# Mutating a nanobody against the endoribonuclease YbeY

Target, YbeY from Gammaproteobacteria: MTAAASELERLDLDVQYALEPCPGLPDEARFQRWVLAALDGAGHPGEAALALRLVAEEEGRALNHAWRGKDYPTNVLSFPFEQPPGLDTPLPELGDLVVCAPVVAREAREQGKAEADHWAHLVVHGVLHLLGHDHQNDAEADVMEDLERRVLADLGIADPYRDDEQ

Starting nanobody (VHH): QVQLQESGGGLVQAGGSLRLSCAASGSILLILGTGWYRQAPGKQRELVAAIRSFGRTLYANSVKGRFTISRDNAANTVYLQMNSLKPEDTAVYYCNVRESGEVEGSESYWGQGTQVTVSS

Modelled complex:
């Protein structure tokens, strides 16, 4: 098995375009690159499996309402996989991500970011959540944001948390 | 509250097929995943197959290529098609549903189980 084939076999990524086709959506190769970068940055060398579902506002709102009790579409939702009891070896499943494409586009415009860069940031952010990183307190948020900055820098993407007011 | 009703078990000869069904009823929020587990006498309950919230499936190595899990969202029912059955598949089969709960997590619901017996 070659190194390139081995890297592709390490990640089982199911990209689901659950919306009308539109220009500017990233292709599967970009999503694979971003997910692999997040896995590498988080020190996850083993196999990983996840679904990445792209949705429009209607489905995004419904999922955010059902999952978090909020009646608005959010940019990314993470659905962590819970390992079944009684296994000696953990399954490679991380869980699922849902990204609401219209929200990504709107946020990129509002923040003056390239849309592709914003996609990359949200995918990396979501993968880190699936790996167990959190941002519910200041210390966890600092660690997670620092990791995101490093991963995005490796992808050639500007720091999403830079203080533009400084 | 979610209630689960399994059906489709029984006695079958090796090489035969069975189809298990698990119908979910009650107040259902968001199903995060469903799966089939089995427990043989004297053994721990083990995963057989699962469907995640957006359709990805996974299977225990011992059943890959022989069993197929599927879901009918309109009927709120999960199926396990079991082909090429072997005596070592003999067990009580349990349906499990993981559902989004309140803010902090998810809840897991189990059926009563359905016996599958595979004779040689």
């Amino acid at each position: 098995m070659t190194a390139a084939a081995s890297e592709l076999e390490r990640l089982d990524l199911d990209v689901q375009y659950a919306l009308e086709p539109c220009p500017g959506l990233p292709d599967e190769a970009r999503f694979q690159r971003w997910v692999l970068a997040a896995l590498d940055g988080a020190g996850h060398p083993g196999e990983a499996a996840l679904a990445l579902r792209l949705v429009a506002e209607e489905e995004g709102r419904a999922l955010n309402h059902a999952w978090r009790g909020k009646d608005y579409p959010t940019n990314v939702l993470s659905f962590p996989f819970e390992q079944p009891p009684g296994l000696d070896t953990p399954l490679p499943e991380l869980g699922d991500l849902v990204v609401c494409a219209p929200v990504v586009a709107r946020e990129a415009r509002e923040q003056g970011k390239a849309e592709a860069d914003h996609w990359a940031h949200l995918v990396v952010h979501g993968v880190l959540h699936l790996l167990g990183h959190d941002h519910q307190n200041d210390a966890e948020a600092d660690v997670m944001e620092d990791l995101e900055r490093r991963v995005l820098a490796d992808l050639g993407i500007a720091d999403p948390y830079r203080d533009d007011e400084q | 509250q979610v209630q689960l009703q399994e059906s489709g078990g029984g006695l079958v000869q090796a090489g035969g097929s069975l189809r298990l069904s698990c119908a979910a009823s009650g107040s259902i929020l968001l199903i995060l995943g469903t799966g089939w587990y089995r427990q043989a006498p004297g053994k721990q309950r083990e995963l057989v197959a699962a469907i995640r919230s957006f359709g990805r499936t996974l299977y225990a190595n011992s059943v890959k290529g022989r069993f197929t899990i599927s879901r009918d969202n309109a009927a709120n029912t999960v199926y396990l098609q079991m082909n090429s059955l072997k005596p070592e598949d003999t067990a009580v089969y349990y349906c499990n549903v993981r559902e989004s709960g309140e803010v902090e997590g998810s809840e897991s619901y189990w059926g009563q189980g359905t016996q599958v017996t595979v004779s040689s």

All structures and binding outcomes described here were computed, and none was measured. Residues are numbered sequentially along each chain, not by an antibody scheme.

The site on YbeY combined a helical stretch carrying L63, A66 and W67 with neighbouring strands and loops. It offered further hydrophobic side chains in F79, F81 and V98, along with the acids D12, E82, E93 and D96. In the starting model, the nanobody's CDR1 lay against the helix and target F79, CDR2 covered the strands, and CDR3 reached both the helix and target E82. Framework residues Y37 and L47 rested on target P84. Each variant was made from, and compared with, the best design so far, called the template.

1. R56K/S106D changed a CDR2 arginine that formed a salt bridge with target D12 and lay against A51, plus a CDR3 serine that grazed target E82. The variant was predicted to bind far worse and was dropped. It could not be placed reliably on YbeY, so its contacts were unknown. Lysine keeps the charge but lacks arginine's broad hydrogen-bonding tip, and an aspartate near target E82 could be repelled. Either mutation may have been responsible.

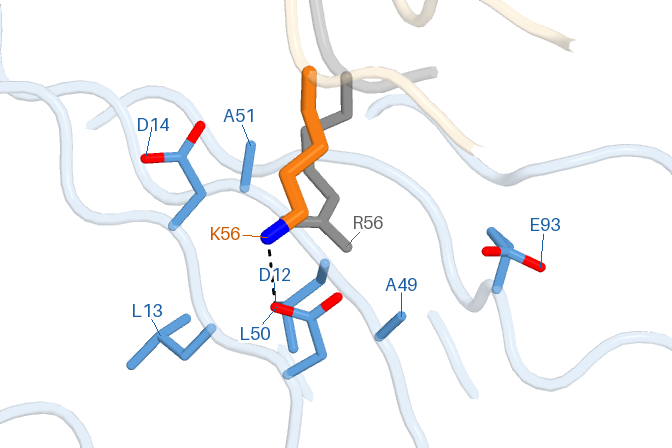
R56K near target D12, A51 and E93, with the old side chain in gray, the new one in orange and target residues in blue. In every panel, a dashed line is a polar contact in that particular model; the description keeps to bonds found in a majority of the models.

2. L30F/L32P/L58G replaced three leucines. In CDR1, L30 touched target L63, A66 and F79, and L32 touched target W67 and F79. In CDR2, L58 lay on target F81 and E93. The predicted effect was strongly negative, and the template stayed. No dependable complex emerged. Phenylalanine might crowd the helix, proline might distort the loop, and glycine removes a packing side chain, but these effects could not be separated.

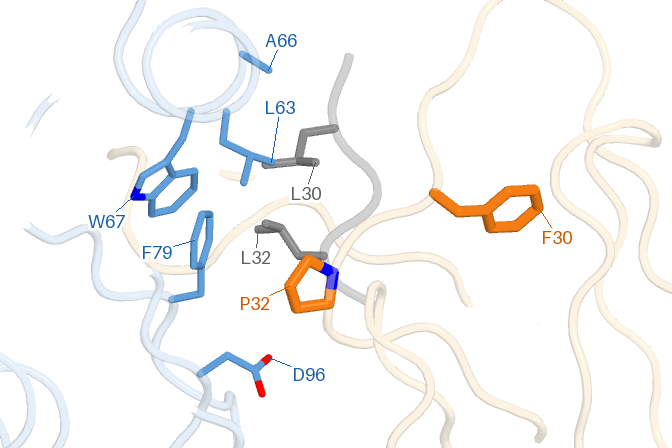
L30F and L32P near target L63, A66, W67 and F79, with the two designs superimposed.

3. F54L altered a single CDR2 residue, whose ring sat among target R53, L63, F79, D96 and V98 while its backbone hydrogen-bonded to Q16. Predicted binding fell sharply, so the phenylalanine was kept. Modelling gave no trustworthy arrangement for the variant. Because leucine is also hydrophobic, the result suggested that this pocket needs the size and flat shape of an aromatic ring.

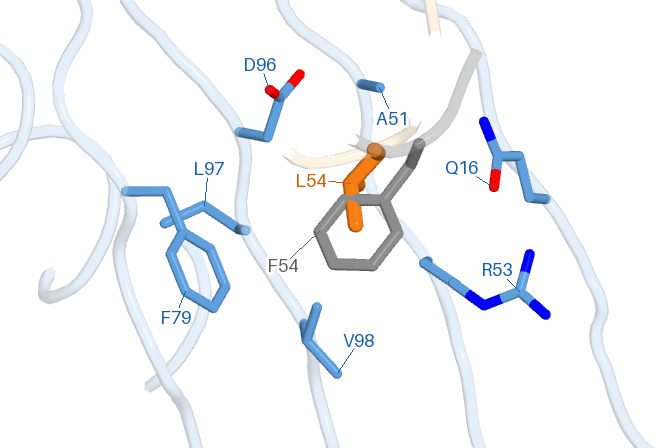
F54L among target Q16, R53, F79, D96 and V98.

4. S53R/F54Y/S100T added a hydroxyl to that same ring and replaced two serines. S53 in CDR2 had hydrogen-bonded to target D96, while S100 in CDR3 had bonded to the backbone of target A66 and touched W67. This variant was predicted to bind much worse and was discarded. Its position on the target was unresolved. Burying a tyrosine hydroxyl may have been costly, although the larger side chain at either serine position could also have interfered.

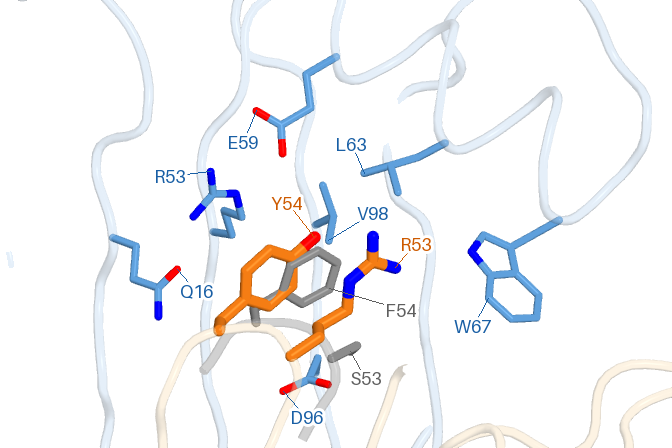
F54Y and S53R near target R53, E59, L63 and D96.

5. L32V/R98H shortened the CDR1 leucine lying on target W67 and F79. It also replaced a CDR3 arginine that formed a salt bridge with target E82 and a hydrogen bond with the backbone of P80. Predicted binding was essentially unchanged, and the template was retained. V32 reached the same aromatic residues, and H98 touched and hydrogen-bonded to target E82. Elsewhere, binder R56 met target L50, and binder E102 formed a salt bridge with target R68. The retained and added contacts plausibly covered what was lost.

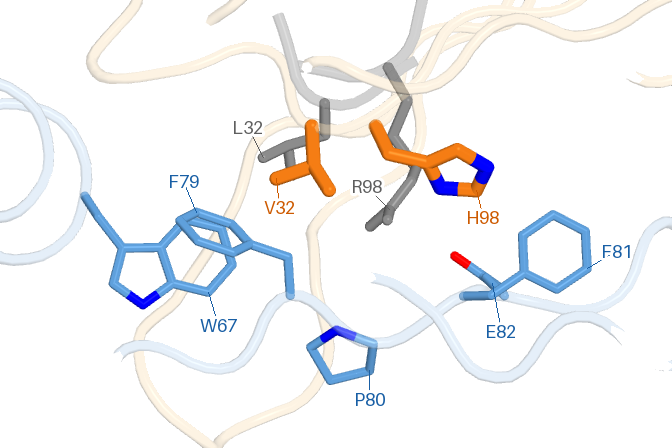
L32V and R98H beside target W67, F79, P80 and E82.

6. L32F/L58Y/S100G put aromatic rings in place of the leucine on target W67 and F79 and the leucine on target F81 and E93. It also removed the serine side chain beside target A66 and W67. The predicted effect was large and negative, so nothing was carried forward. With no reliable complex to inspect, one possible explanation was that the rings were too bulky for spaces that suited aliphatic side chains. The glycine might also have loosened CDR3.

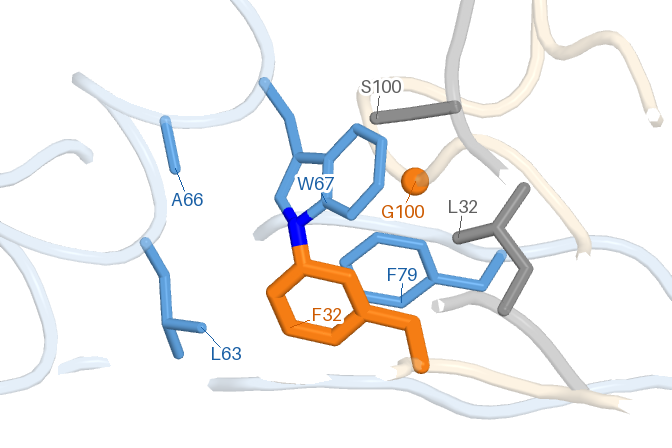
L32F and S100G near target L63, A66, W67 and F79.

7. L32M/R52N/R56K changed the leucine on target W67 and F79 together with both CDR2 arginines. R52 had lain against target F81 and G95 and formed a salt bridge with D96, while R56 had paired with target D12 and touched A51. The variant was set aside after it was predicted to bind far worse. No clear binding geometry was found. Weaker pairing with the target's acids was a likely contributor. R56K had also appeared in variant 1, which cast suspicion on it without isolating it.

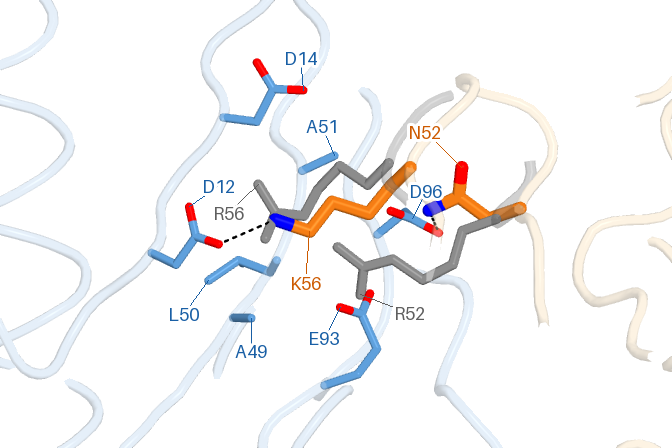
R56K and R52N near target D12, A51, E93 and D96.

8. E104G/G105R/S108D changed a part of CDR3 where E104 and S108 had no lasting target contact and G105 only brushed target W67. The predicted effect was positive, and this variant became the template. G104 formed a hydrogen bond to target W67, backbone to backbone, and binder R56 gained contact with target L50. R105 still only brushed the tryptophan, and D108 made no stable contact. Glycine may have let the main chain turn toward the helix, although the altered charges could have contributed too.

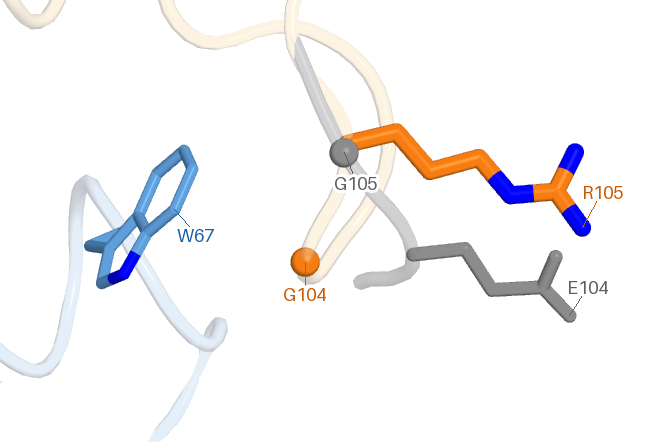
E104G and G105R beside target W67, with the two designs superimposed.

9. L32Y/F54N placed a large aromatic residue at the CDR1 contact with target W67 and F79, and a small polar one in the pocket lined by target L63, F79 and V98. Binding was predicted to be much worse, leaving variant 8 as the template. The model could not settle on a complex. Loss of the pocket's ring seemed a sufficient explanation given variant 3, though the tyrosine may have added crowding.

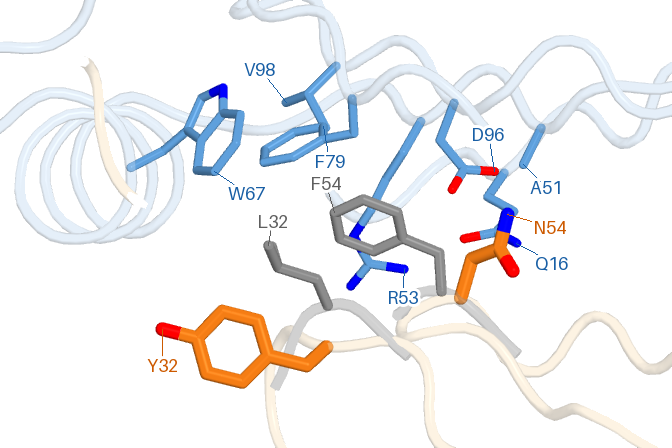
F54N and L32Y near target R53, W67, F79 and V98, with the two designs superimposed.

10. S53K/V103G replaced a CDR2 serine that by now only skimmed target D96 and a CDR3 valine that rested on target R68. The variant was predicted to bind better, and both mutations were adopted. K53 lightly touched target L63, G103 lightly touched target W67, and binder L30 gained packing against that tryptophan. These modest contacts did not clearly explain the gain. A more pliable CDR3, or added positive charge near an acidic surface, may have helped.

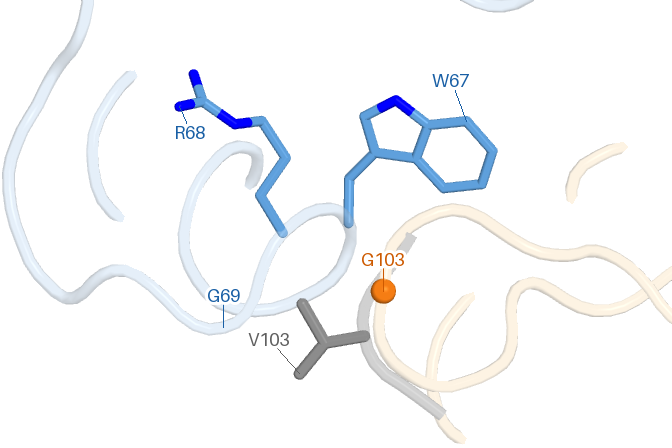
V103G beside target W67, R68 and G69.

11. L30P/K53G changed the CDR1 leucine that now lay on target A66 and W67, and removed the new lysine at the edge of target L63. The predicted effect was negative, so variant 10 remained the template. Neither new residue kept a stable target contact, although binder I31 came to rest on target F79. Lost leucine packing on the helix was a plausible cause, with the missing lysine charge another candidate.

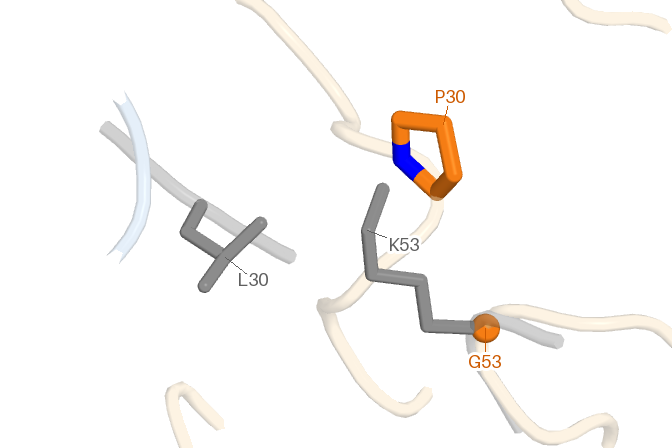
L30P and K53G, with the two designs superimposed and no target residue close enough to be drawn.

12. R52V removed the arginine that formed a salt bridge with target D96, hydrogen-bonded to the backbone of F79, and lay along F81 and G95. This single mutant was predicted to bind worse and was not kept. Valine retained only the contact with target F81. Hydrophobic contact alone therefore seemed a poor substitute for a long, charged side chain that could also reach the polar partners.

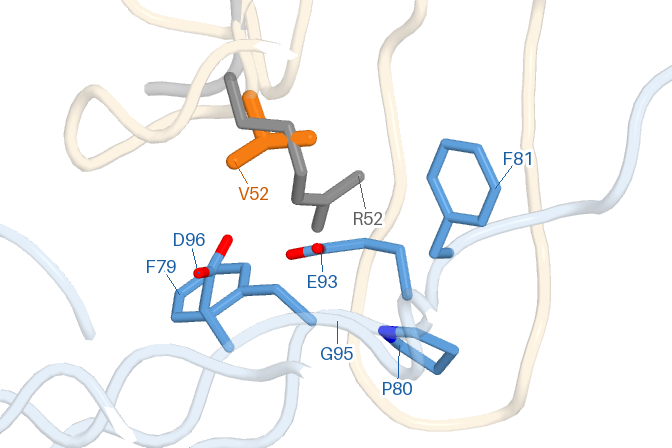
R52V near target F79, F81, G95 and D96.

13. E102G removed a CDR3 glutamate that had no persistent contact with YbeY, making binder positions 101 to 104 all glycine. The predicted effect was positive, and the variant took over as template. G102 itself only grazed target A66 and W67. However, binder G103 gained a main-chain hydrogen bond to the backbone of target W67, and binder S106 settled against the same residue. The mutation probably acted through its neighbours by letting the loop fit the helix more closely. Shedding a negative charge may also have suited this acidic target.

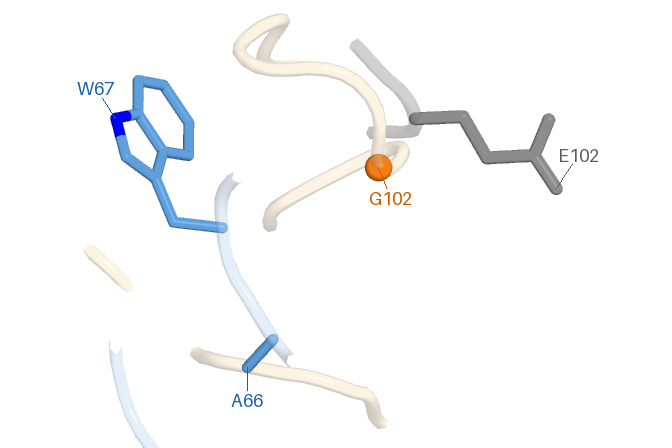
E102G beside target A66 and W67.

14. S100A/G101N took the hydroxyl from the serine that bonded to the backbone of target A66 and touched W67, and gave a side chain to a glycine with no lasting contact. The predicted effect was neutral, and variant 13 stayed as template. A100 still lay on target W67, while N101 found no partner. The hydrogen bond to target A66 disappeared, as did the one from binder G103 to target W67. The contacts did not explain why these losses cost so little, but neither bond appeared essential.

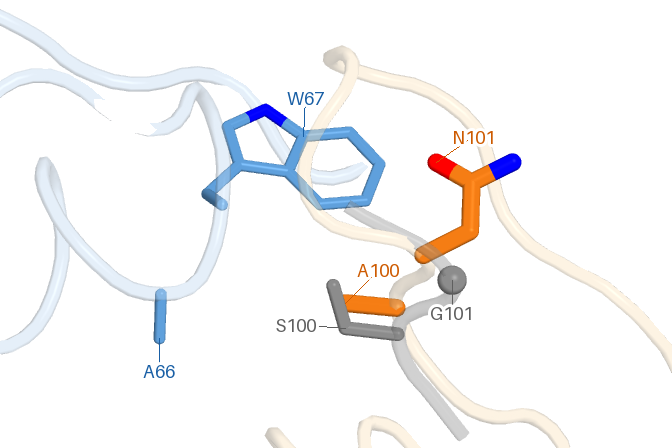
S100A and G101N beside target A66 and W67.

15. K53F/F54T changed adjacent CDR2 residues. K53 had no stable contact in this template, whereas F54 filled the pocket of target R53, L63, F79, D96 and V98. The variant was predicted to bind about as well as the template, which was retained. F53 now packed against target L63, F79, D96 and V98. T54 kept the backbone hydrogen bond to target Q16, touched A51 and hydrogen-bonded to D96. The ring had apparently taken over the pocket from the neighbouring position, which would explain why losing F54 was tolerated here.

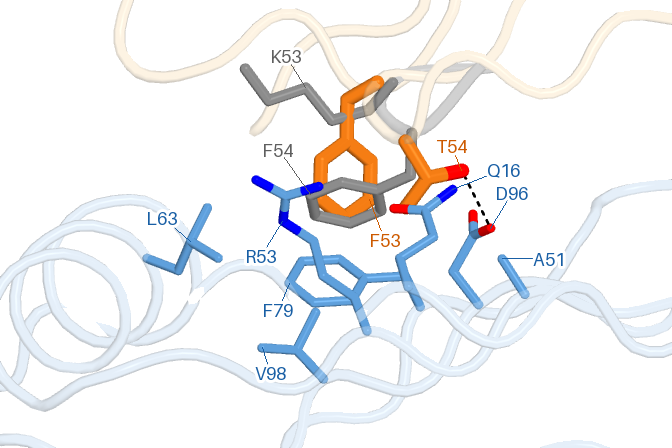
F54T and K53F among target Q16, L63, F79, D96 and V98.

16. F54L/R56H replaced the pocket phenylalanine along with the arginine that now formed salt bridges with target D12 and E93 and lay on L50 and A51. The predicted effect was strongly negative, and the template was unchanged. L54 made backbone hydrogen bonds to target Q16 and D96 and touched A51 and R53, but did not reach L63, F79 or V98. H56 rested on target D14 without either salt bridge. Binder R52 gained contact with target E93, while framework L47 lost target P84. An underfilled pocket and lost charge pairing probably both contributed.

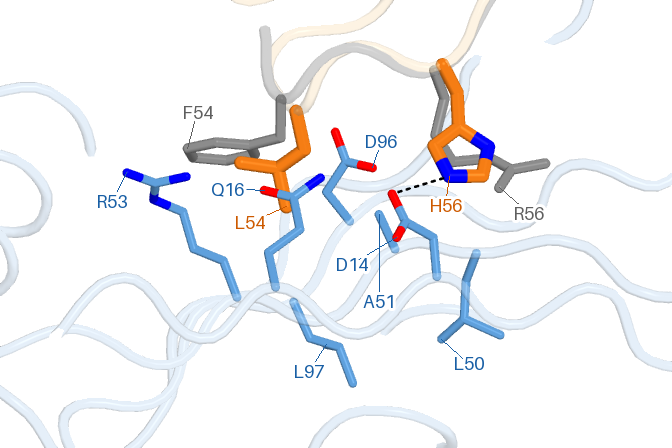
F54L and R56H near target D14, Q16, A51, R53 and D96.

17. L58I exchanged the CDR2 leucine on target F81 and E93 for its isomer. Predicted binding hardly moved, and the leucine was kept. Isoleucine preserved both contacts and also reached target L91. The position appeared to accept different branching when size and hydrophobicity were conserved.

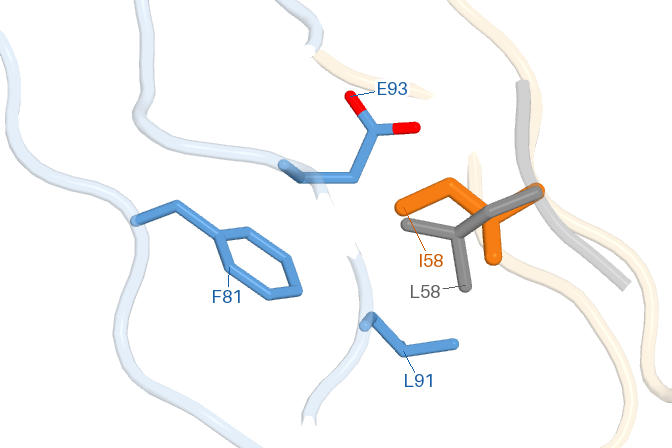
L58I beside target F81, L91 and E93.

The best design overall was variant 13, which carried S53K/E102G/V103G/E104G/G105R/S108D. It was predicted to bind far better than the starting nanobody, and its interface was modelled with confidence.

Final sequence: QVQLQESGGGLVQAGGSLRLSCAASGSILLILGTGWYRQAPGKQRELVAAIRKFGRTLYANSVKGRFTISRDNAANTVYLQMNSLKPEDTAVYYCNVRESGGGGRSEDYWGQGTQVTVSS

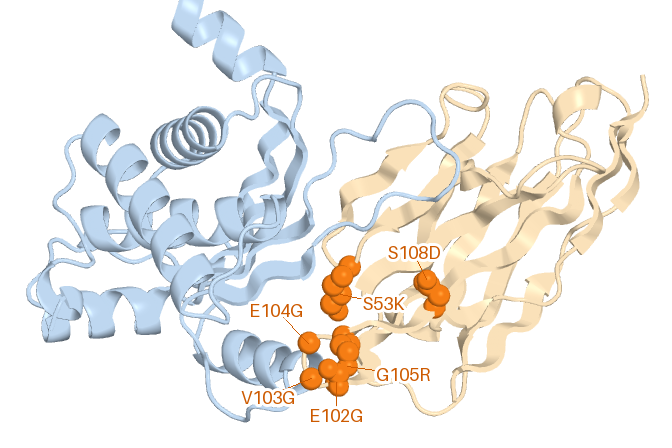
The whole final complex, with YbeY in pale blue, the nanobody in pale orange and the side chains that differ from the start as orange spheres.

Against this target, the predictions favored a binder anchored by CDR2. They called for a phenylalanine against target L63, F79 and V98, supplied from binder position 54 or, with threonine there, from 53. Around that ring they favored arginine at 52 for target D96, arginine at 56 for target D12 and E93, and leucine or isoleucine at 58 for target F81. In CDR1, leucine at 30 and leucine or valine at 32 suited the helix and target F79. The evidence for positions 30, 32 and 56 came only from combined mutations.

Every predicted gain included a new glycine within CDR3 positions 102 to 104, a stretch whose backbone ended up hydrogen-bonded to target W67. Nearby, histidine at 98 and alanine at 100 were tolerated. The predictions disfavored leaving the pocket without a ring and replacing the CDR2 arginines, as well as combinations that put proline in CDR1 or an aromatic residue at position 32.